The target is an acyl-CoA thioesterase from Hyphomicrobiales.

Target sequence: MTVTTERPSRDAFPAKTIQTLRYNDMDTAGHVNNAVYATLFEAGRVPLLYNPEQEMPPAGCHFSIVRLTINFLAETTWPGEVTIGTAVTRIGNSSADLFQAIFDGDRCCATAENVIVLTDSTTRKSTKLPDHARAWLQTLMLQEQG

Starting antibody Fv, with each chain numbered sequentially: VH: QVQLQESGPGLVKPSETLSLTCTVSGFSLTKYDLHWVRQAPGKGLEWLGVIETTGSPFYNTPFTSRLTISVDTSKNQFSLKLSSVTAADTAVYYCARASSLYSDHWGQGTLVTVSS VL: EIVLTQSPDFQSVTPKEKVTITCRASQSVYTLLHWYQQKPDQSPKLLIKHASTLLSGIPSRFSGSGSGTDFTLTINSLEAEDAATYYCQQTGTSDYTFGQGTKLEIK

A model of the two together, with the target as the first chain:
Amino acid sequence: MTVTTERPSRDAFPAKTIQTLRYNDMDTAGHVNNAVYATLFEAGRVPLLYNPEQEMPPAGCHFSIVRLTINFLAETTWPGEVTIGTAVTRIGNSSADLFQAIFDGDRCCATAENVIVLTDSTTRKSTKLPDHARAWLQTLMLQEQG
Amino acid sequence: QVQLQESGPGLVKPSETLSLTCTVSGFSLTKYDLHWVRQAPGKGLEWLGVIETTGSPFYNTPFTSRLTISVDTSKNQFSLKLSSVTAADTAVYYCARASSLYSDHWGQGTLVTVSS
Amino acid sequence: EIVLTQSPDFQSVTPKEKVTITCRASQSVYTLLHWYQQKPDQSPKLLIKHASTLLSGIPSRFSGSGSGTDFTLTINSLEAEDAATYYCQQTGTSDYTFGQGTKLEIK
Repeated sequence: MTVTTERPSRDAFPAKTIQTLRYNDMDTAGHVNNAVYATLFEAGRVPLLYNPEQEMPPAGCHFSIVRLTINFLAETTWPGEVTIGTAVTRIGNSSADLFQAIFDGDRCCATAENVIVLTDSTTRKSTKLPDHARAWLQTLMLQEQG
Repeated sequence: QVQLQESGPGLVKPSETLSLTCTVSGFSLTKYDLHWVRQAPGKGLEWLGVIETTGSPFYNTPFTSRLTISVDTSKNQFSLKLSSVTAADTAVYYCARASSLYSDHWGQGTLVTVSS
Repeated sequence: EIVLTQSPDFQSVTPKEKVTITCRASQSVYTLLHWYQQKPDQSPKLLIKHASTLLSGIPSRFSGSGSGTDFTLTINSLEAEDAATYYCQQTGTSDYTFGQGTKLEIK
């Protein structure tokens, strides 16, 4: 089974981030506003990509998001918490693909596909992932489910 | 069905440019990095370089001055050009795809002989 | 450059024996080491990714272990079809390298 845009299992994700929903996250219909999902997905990426213990981002570099695709699958409402699962699905020389999902309990409400690129902050060009960054991203690979 | 097939001239004269094409099918060029690896007769494998899904090429350090890897997504092809060849560049050349640093599908390889 | 040194260079083995091939890296490559099998006149075939993860369709007699600098490929109960050259590859640095190869022949 490949990673898909349908409804992945919560347990497939090596990294999980809990976010408390806010009343201001709701639209007038009483559901989490679609734009808020991008912010929730970002909250799931930050602990992985901005992790000082892992020297992430590498010195002199930052991560650029070059593509983000969100699929909205089910509605979620305040009050409560959601869990953002984050995993790596591909590691390249300077880039990586991430797959994320947002769960209300065990119900998958949204998925996201991301492409990130390590960028030298001075030259503003893509740069090769250093050894420790490759190793860190490898620990975050999506678990195969079949 | 994933398929990669190398093609190009089997004989190249010293000091000229070796030029190879890999034609691919059965997968999206936007989802996989594409590699070139070579193997001199009776020797081991040597990684040459990669072109990533973003279009960025990266070359093994000894080849940075001579090697160009490019992709033509409209033709499902990517290519290798190695300039200023010598007899040491005689090898079987493989193209391969990678989803995450390791190469899970390889072409059958094509022998290129550098000889005057 | 990371140098990968395999041992042995060559081994002649009897079917059903256990075979152990080692790969030593000149510096840590974490778990970013992969094993390939190459039969005569064929392209390499990936057996094991990330030191120990066996690819789908590869017989369970193959296994891998290790991290850092010392890695092992094991074939439990060798079969005749396993006669081949085996290569380790590291992708822990940006210049990927292969070991020199280990050739297995059947006695």

All the structures and binding outcomes here were predicted by computation, and none was measured in an experiment.

The first trial changed heavy-chain Ser99 to Ala, and it scored about level with the starting design, which remained our reference, the best design so far. Either residue in this CDR-H3 position only grazed target Thr89, Arg90 and Ile91, so the serine hydroxyl probably contributed little. Hydrogen bonds from heavy-chain Glu52 and Leu101 dropped out at no evident cost.

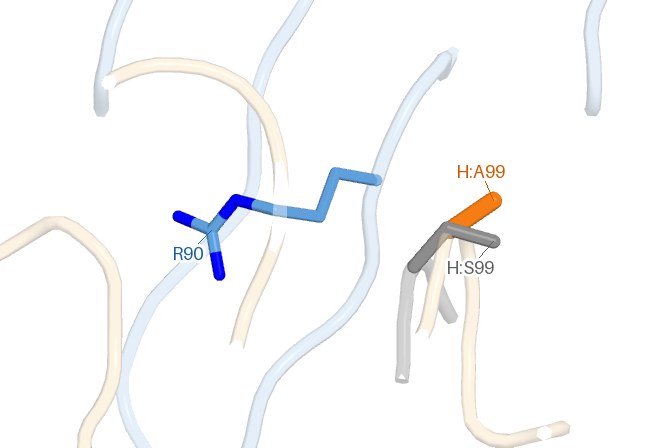
Heavy-chain Ser99 to Ala beside target Arg90, with the old side chain in gray, the new one in orange and the target in blue. Each close-up shows one of several predicted models, with close polar atoms joined by dashes; some don't hold up in repeat predictions, and the text doesn't count them.

The second trial combined heavy-chain Glu52 to Leu, heavy-chain Ser100 to Tyr and light-chain Tyr30 to Leu. It came out far behind in the prediction, and the antibody could not be placed reliably. In CDR-H2, Glu52 had hydrogen-bonded to the backbone of target Asn93 and Ser94, which a leucine side chain cannot do. That was a plausible cause, although the other two mutations also altered contact residues.

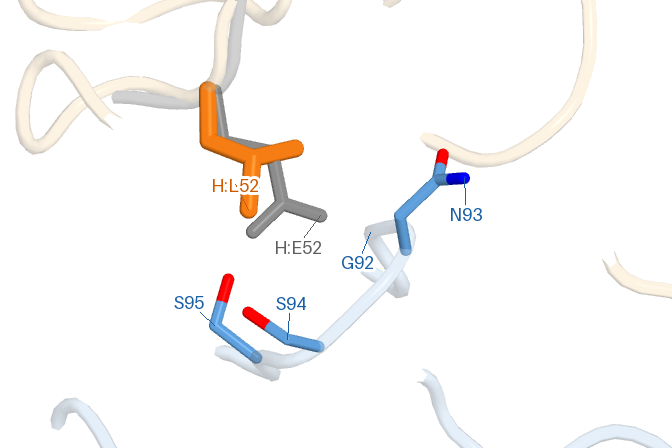
Heavy-chain Glu52 to Leu, laid onto the earlier design's pose, with target Gly92, Asn93, Ser94 and Ser95.

Next came heavy-chain Ser100 to Asn, with light-chain Thr31 to Tyr and Ser94 to Asn, and this scored far below the reference. Heavy-chain Ser100 had hydrogen-bonded to the backbone of target Ile91, and light-chain Ser94 had rested against target Lys128. All three replacements were larger, so crowding was possible, but there was no trustworthy complex in which to check.

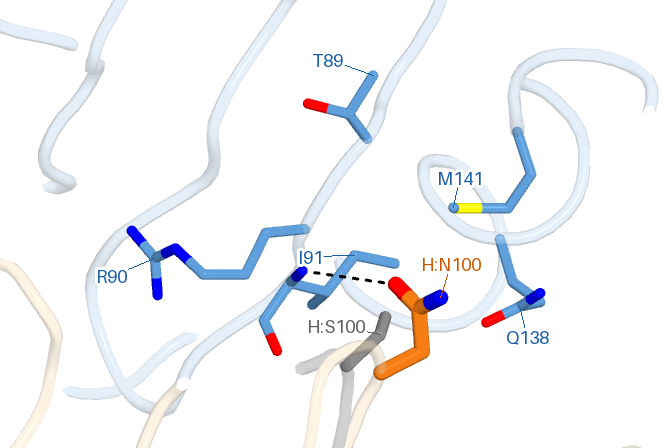
Heavy-chain Ser100 to Asn among target Arg90, Ile91, Gln138 and Met141.

In trial four, heavy-chain Ser99 to Tyr, heavy-chain Leu101 to Thr and light-chain Tyr30 to Ile put the design far behind. Leu101 had lain against target Ile91 and Gly92, and Tyr30 against Asp131 and Ala135 on a target helix. Smaller, branched side chains may have covered those surfaces poorly, though the variant's position was too uncertain to tell.

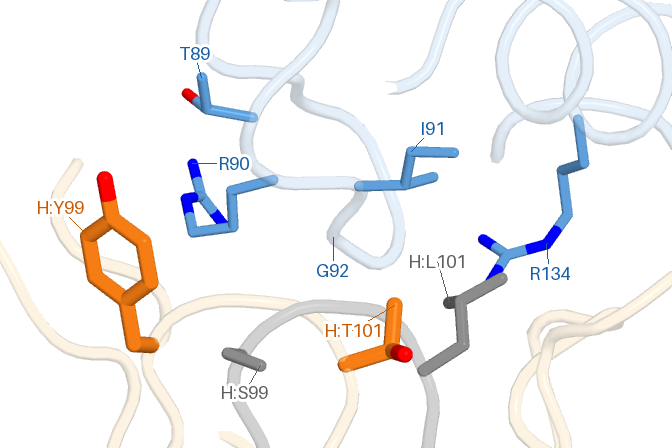
Heavy-chain Leu101 to Thr and Ser99 to Tyr, with target Arg90, Ile91, Gly92 and Arg134.

Trial five changed heavy-chain Lys31 to Arg, heavy-chain Ser99 to Gly and light-chain Thr93 to Ser, and it came out ahead. Where the CDR-H1 lysine had hardly reached target Glu113, arginine formed a salt bridge, perhaps helped by its longer reach. Light-chain Ser93 eased away from target Asp131, while heavy-chain Leu101 gained contact with target Arg134. No single mutation could take the credit, and all three went into the new reference.

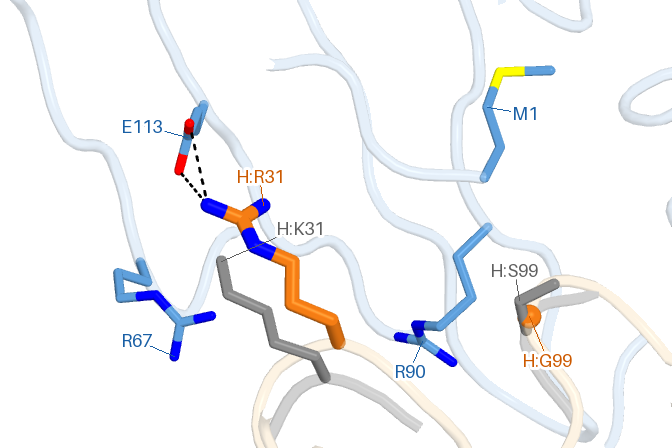
Heavy-chain Lys31 to Arg and Ser99 to Gly, with target Arg67, Arg90 and Glu113.

The sixth trial took heavy-chain Thr53 to Val, heavy-chain Phe58 to Gln and light-chain Ser94 to Asp. The result fell far below the reference, with no dependable binding geometry. Valine lacked the hydroxyl with which Thr53 could hydrogen-bond to target Arg90, and glutamine lacked the ring that had covered target Asn93, Ser94 and Lys128. Either loss could have mattered, as could the added charge.

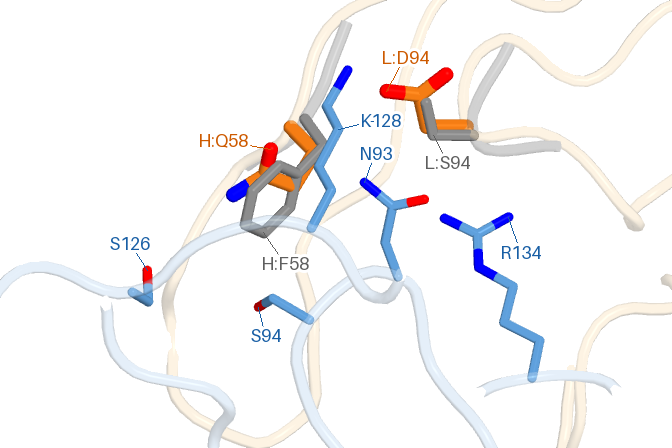
Heavy-chain Phe58 to Gln and light-chain Ser94 to Asp, near target Asn93, Ser94 and Lys128.

Trial seven brought heavy-chain Thr54 to Ile, heavy-chain Pro57 to Ala and light-chain Leu32 to Ile, and it scored above the reference. Thr54 had only skimmed the target's strands, whereas isoleucine settled onto target Ser95 and Val117, plausibly because a larger nonpolar group suited the valine. Ala57 made no lasting contact, though its neighbor, heavy-chain Ser56, gained a hydrogen bond to target Ser126. Light-chain Ile32 stayed against target Arg134. All three mutations were carried forward, their separate effects unknown.

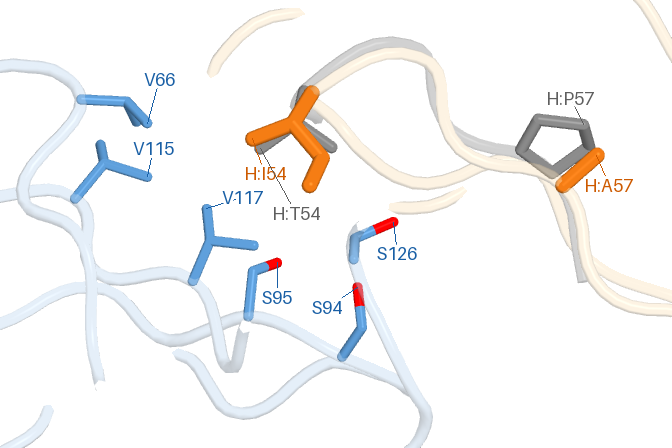
Heavy-chain Thr54 to Ile and Pro57 to Ala, with target Ser95, Val115, Val117 and Ser126.

Trial eight stayed within the heavy chain, with Arg31 to Lys, Gly99 to Ala and Ser100 to Gly. It landed far behind. Position 100 gave up its hydrogen bond to target Ile91 and its contact with Met141, and heavy-chain Glu52 lost a bond to the backbone of target Ser95. Yet Lys31 formed a salt bridge with target Glu113, which arginine had only brushed in this reference, so the contacts explained the drop only in part.

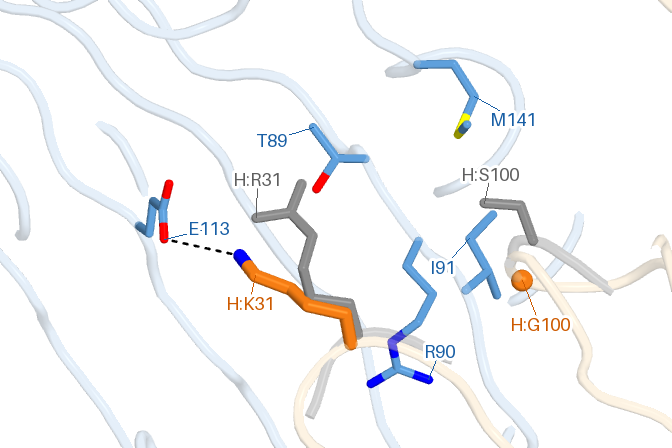
Heavy-chain Arg31 to Lys and Ser100 to Gly, with target Arg90, Ile91, Glu113 and Met141.

Heavy-chain Ser100 to Gly returned in trial nine, alongside heavy-chain Ser103 to Phe and light-chain Ser52 to Thr, and the set came out ahead in the prediction. Neither Phe103 nor Thr52 touched the target steadily. The Ser100 hydrogen bond vanished again, but now heavy-chain Gly99 bonded to target Ile91, backbone to backbone. Adjacent glycines may have let CDR-H3 fit against that strand in a way that Ala99 had not allowed. This variant became the reference.

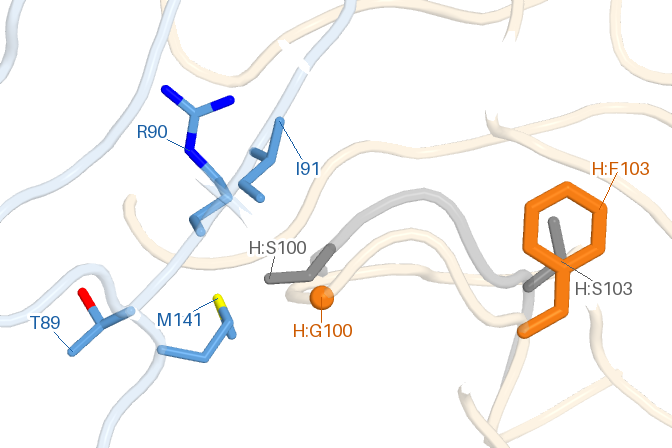
Heavy-chain Ser100 to Gly and Ser103 to Phe, with target Thr89, Arg90, Ile91 and Met141.

The tenth trial, heavy-chain Arg31 to Lys and Ala57 to Ile plus light-chain Ser93 to Val, scored far below that reference. Of the residues replaced, only Arg31 had made a firm contact, its salt bridge to target Glu113. With no reliable placement for the variant, the cause stayed open.

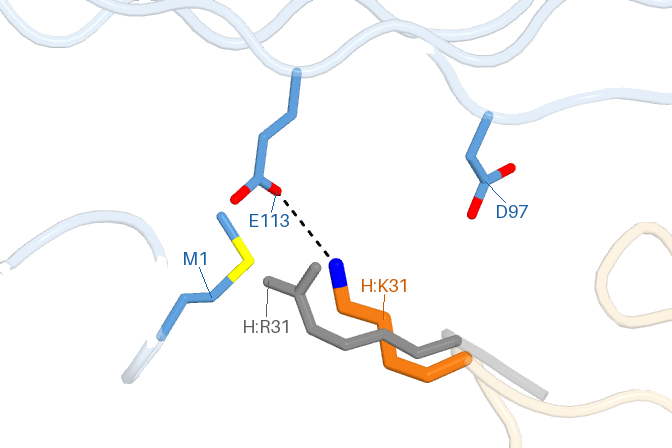
Heavy-chain Arg31 to Lys near target Met1, Asp97 and Glu113.

Trial eleven joined heavy-chain Arg31 to Lys and Ala98 to Ser with light-chain Ile32 to Phe, and it finished far behind. Lysine kept the bridge to target Glu113 but sat near the like charge of target Arg67. Phenylalanine met the same helix residues as isoleucine, target Arg134, Ala135 and Gln138, while neighboring light-chain Thr31 lost its hydrogen bond to Gln138. Both charge repulsion and the ring's bulk may have contributed.

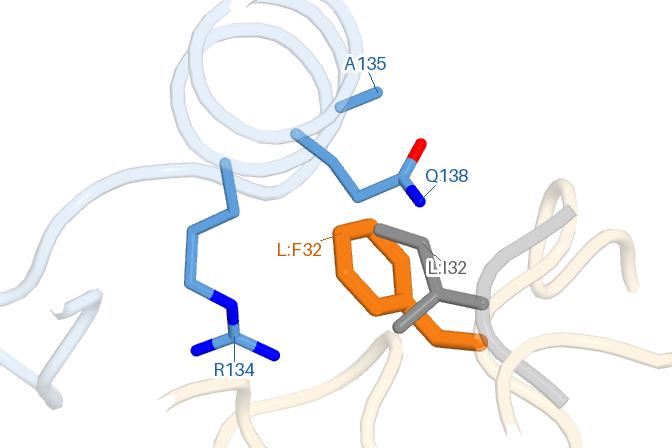
Light-chain Ile32 to Phe against target Arg134, Ala135 and Gln138.

In trial twelve, heavy-chain Gly99 to Arg alone scored below the reference. Arginine preserved the backbone bond to target Ile91 and added a salt bridge to target Asp97, but it also pressed a positive charge against target Arg90. Elsewhere, heavy-chain Glu52 lost its bond to the backbone of target Ser95. The new salt bridge apparently did not repay the repulsion and rearrangement.

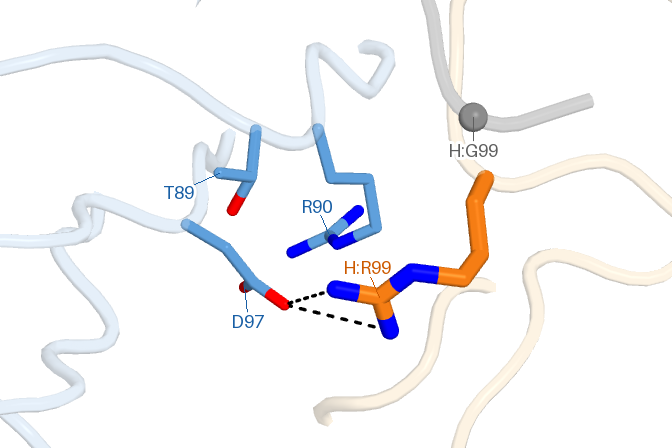
Heavy-chain Gly99 to Arg with target Thr89, Arg90 and Asp97.

The thirteenth trial made three heavy-chain mutations, Tyr32 to Lys, Glu52 to Ser and Phe58 to Tyr. It came out far behind and gave no convincing complex. Glu52 had been hydrogen-bonding across target Asn93, Ser94 and Ser95, and a short, neutral serine probably could not do the same. Lysine might also have been repelled by nearby target Arg90.

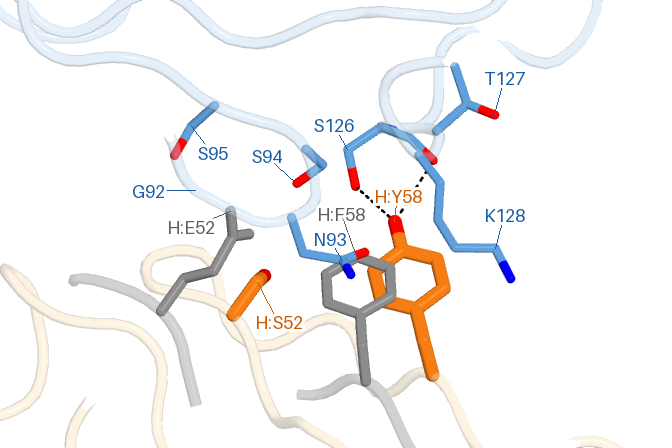
Heavy-chain Phe58 to Tyr and Glu52 to Ser, with target Asn93, Ser94, Ser95 and Lys128.

Trial fourteen changed light-chain Thr31 to Ile and ran about even with the reference, so it was not kept. A hydrogen bond from CDR-L1 to target Gln138 gave way to packing against the same residue, suggesting that either kind of contact served here.

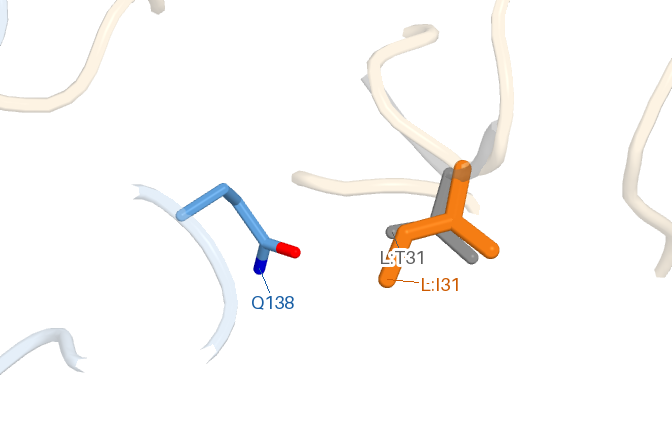
Light-chain Thr31 to Ile beside target Gln138.

With heavy-chain Asp33 to Tyr, heavy-chain Leu101 to Trp and light-chain Gly92 to Tyr, trial fifteen scored far below the reference. It removed the charge that had paired Asp33 with target Arg90, and it put a large ring where leucine had fitted against target Ile91 and Arg134. Lost pairing and crowding were reasonable suspects, but the prediction settled on no clear arrangement.

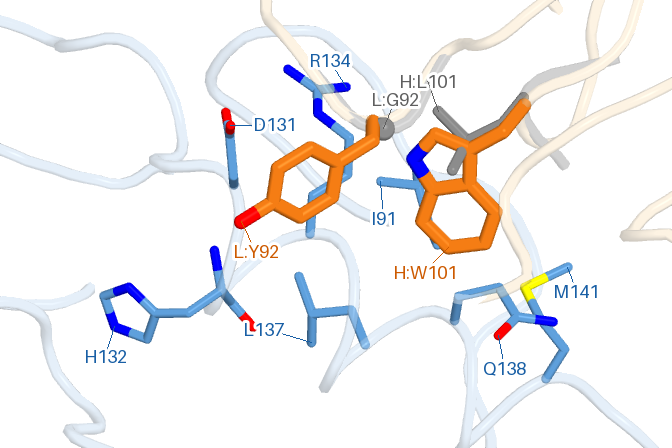
Heavy-chain Leu101 to Trp and light-chain Gly92 to Tyr, laid onto the earlier design's pose, with target Ile91, Asp131 and Arg134.

Trial sixteen changed heavy-chain Val50 to Glu, which came out ahead and was kept. This CDR-H2 valine had scarcely met target Asn93, whereas glutamate hydrogen-bonded to both its backbone and its side chain. Light-chain Ser94 also exchanged a backbone hydrogen bond to that asparagine for a side-chain one. Here the gain belonged to one mutation, most likely because it gave a polar loop residue a polar partner.

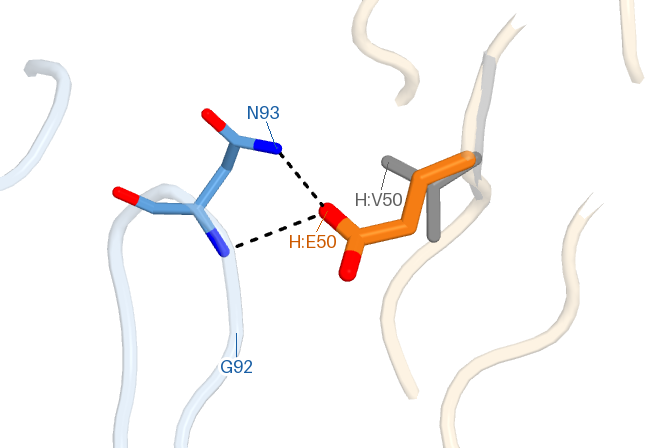
Heavy-chain Val50 to Glu with target Gly92 and Asn93.

That design was the best overall, far ahead of the start in the prediction and with a confidently modelled interface. It carried heavy-chain Lys31 to Arg, Val50 to Glu, Thr54 to Ile, Pro57 to Ala, Ser99 to Gly, Ser100 to Gly and Ser103 to Phe, along with light-chain Leu32 to Ile, Ser52 to Thr and Thr93 to Ser.

Final sequence: VH: QVQLQESGPGLVKPSETLSLTCTVSGFSLTRYDLHWVRQAPGKGLEWLGEIETIGSAFYNTPFTSRLTISVDTSKNQFSLKLSSVTAADTAVYYCARAGGLYFDHWGQGTLVTVSS VL: EIVLTQSPDFQSVTPKEKVTITCRASQSVYTILHWYQQKPDQSPKLLIKHATTLLSGIPSRFSGSGSGTDFTLTINSLEAEDAATYYCQQTGSSDYTFGQGTKLEIK

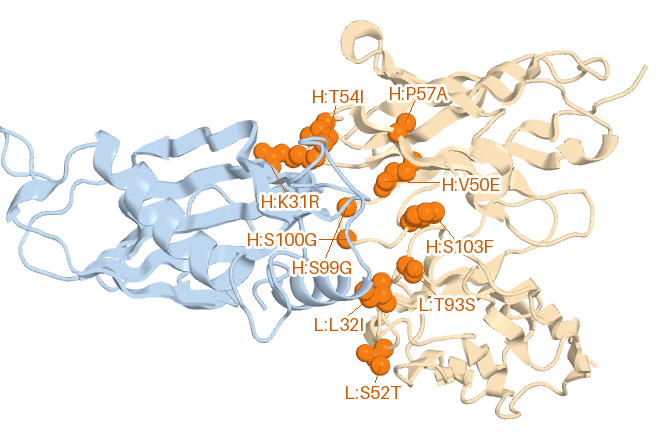
The whole final complex, with the target in pale blue, the antibody in pale orange and the side chains that differ from the start as orange spheres.

So what did this target want from a binder? The predictions favored hydrogen-bond acceptors facing target Asn93 through Ser95, supplied by heavy-chain Glu50 and Glu52, with aromatic Phe58 and nonpolar Ile54 packed alongside. The favored design also matched charges, setting heavy-chain Asp33 against target Arg90 and heavy-chain Arg31 against target Glu113. Near target Ile91 it used glycines at heavy-chain 99 and 100, followed by a medium-sized hydrophobic residue, Leu101. On the target helix from Asp131 to Gln138, light-chain Tyr30 and Ile32 provided packing, while light-chain His50, Ser93 and Tyr96 provided hydrogen bonds.

The predictions went against a positive charge beside target Arg90, the loss of the acids at heavy-chain 33 or 52, and bulky rings at heavy-chain 99 through 101 or light-chain 32. Most of those lessons came from grouped mutations and remained inferences. The firmest preferences, each tested alone, were for glutamate over valine at heavy-chain 50 and for glycine over arginine at heavy-chain 99.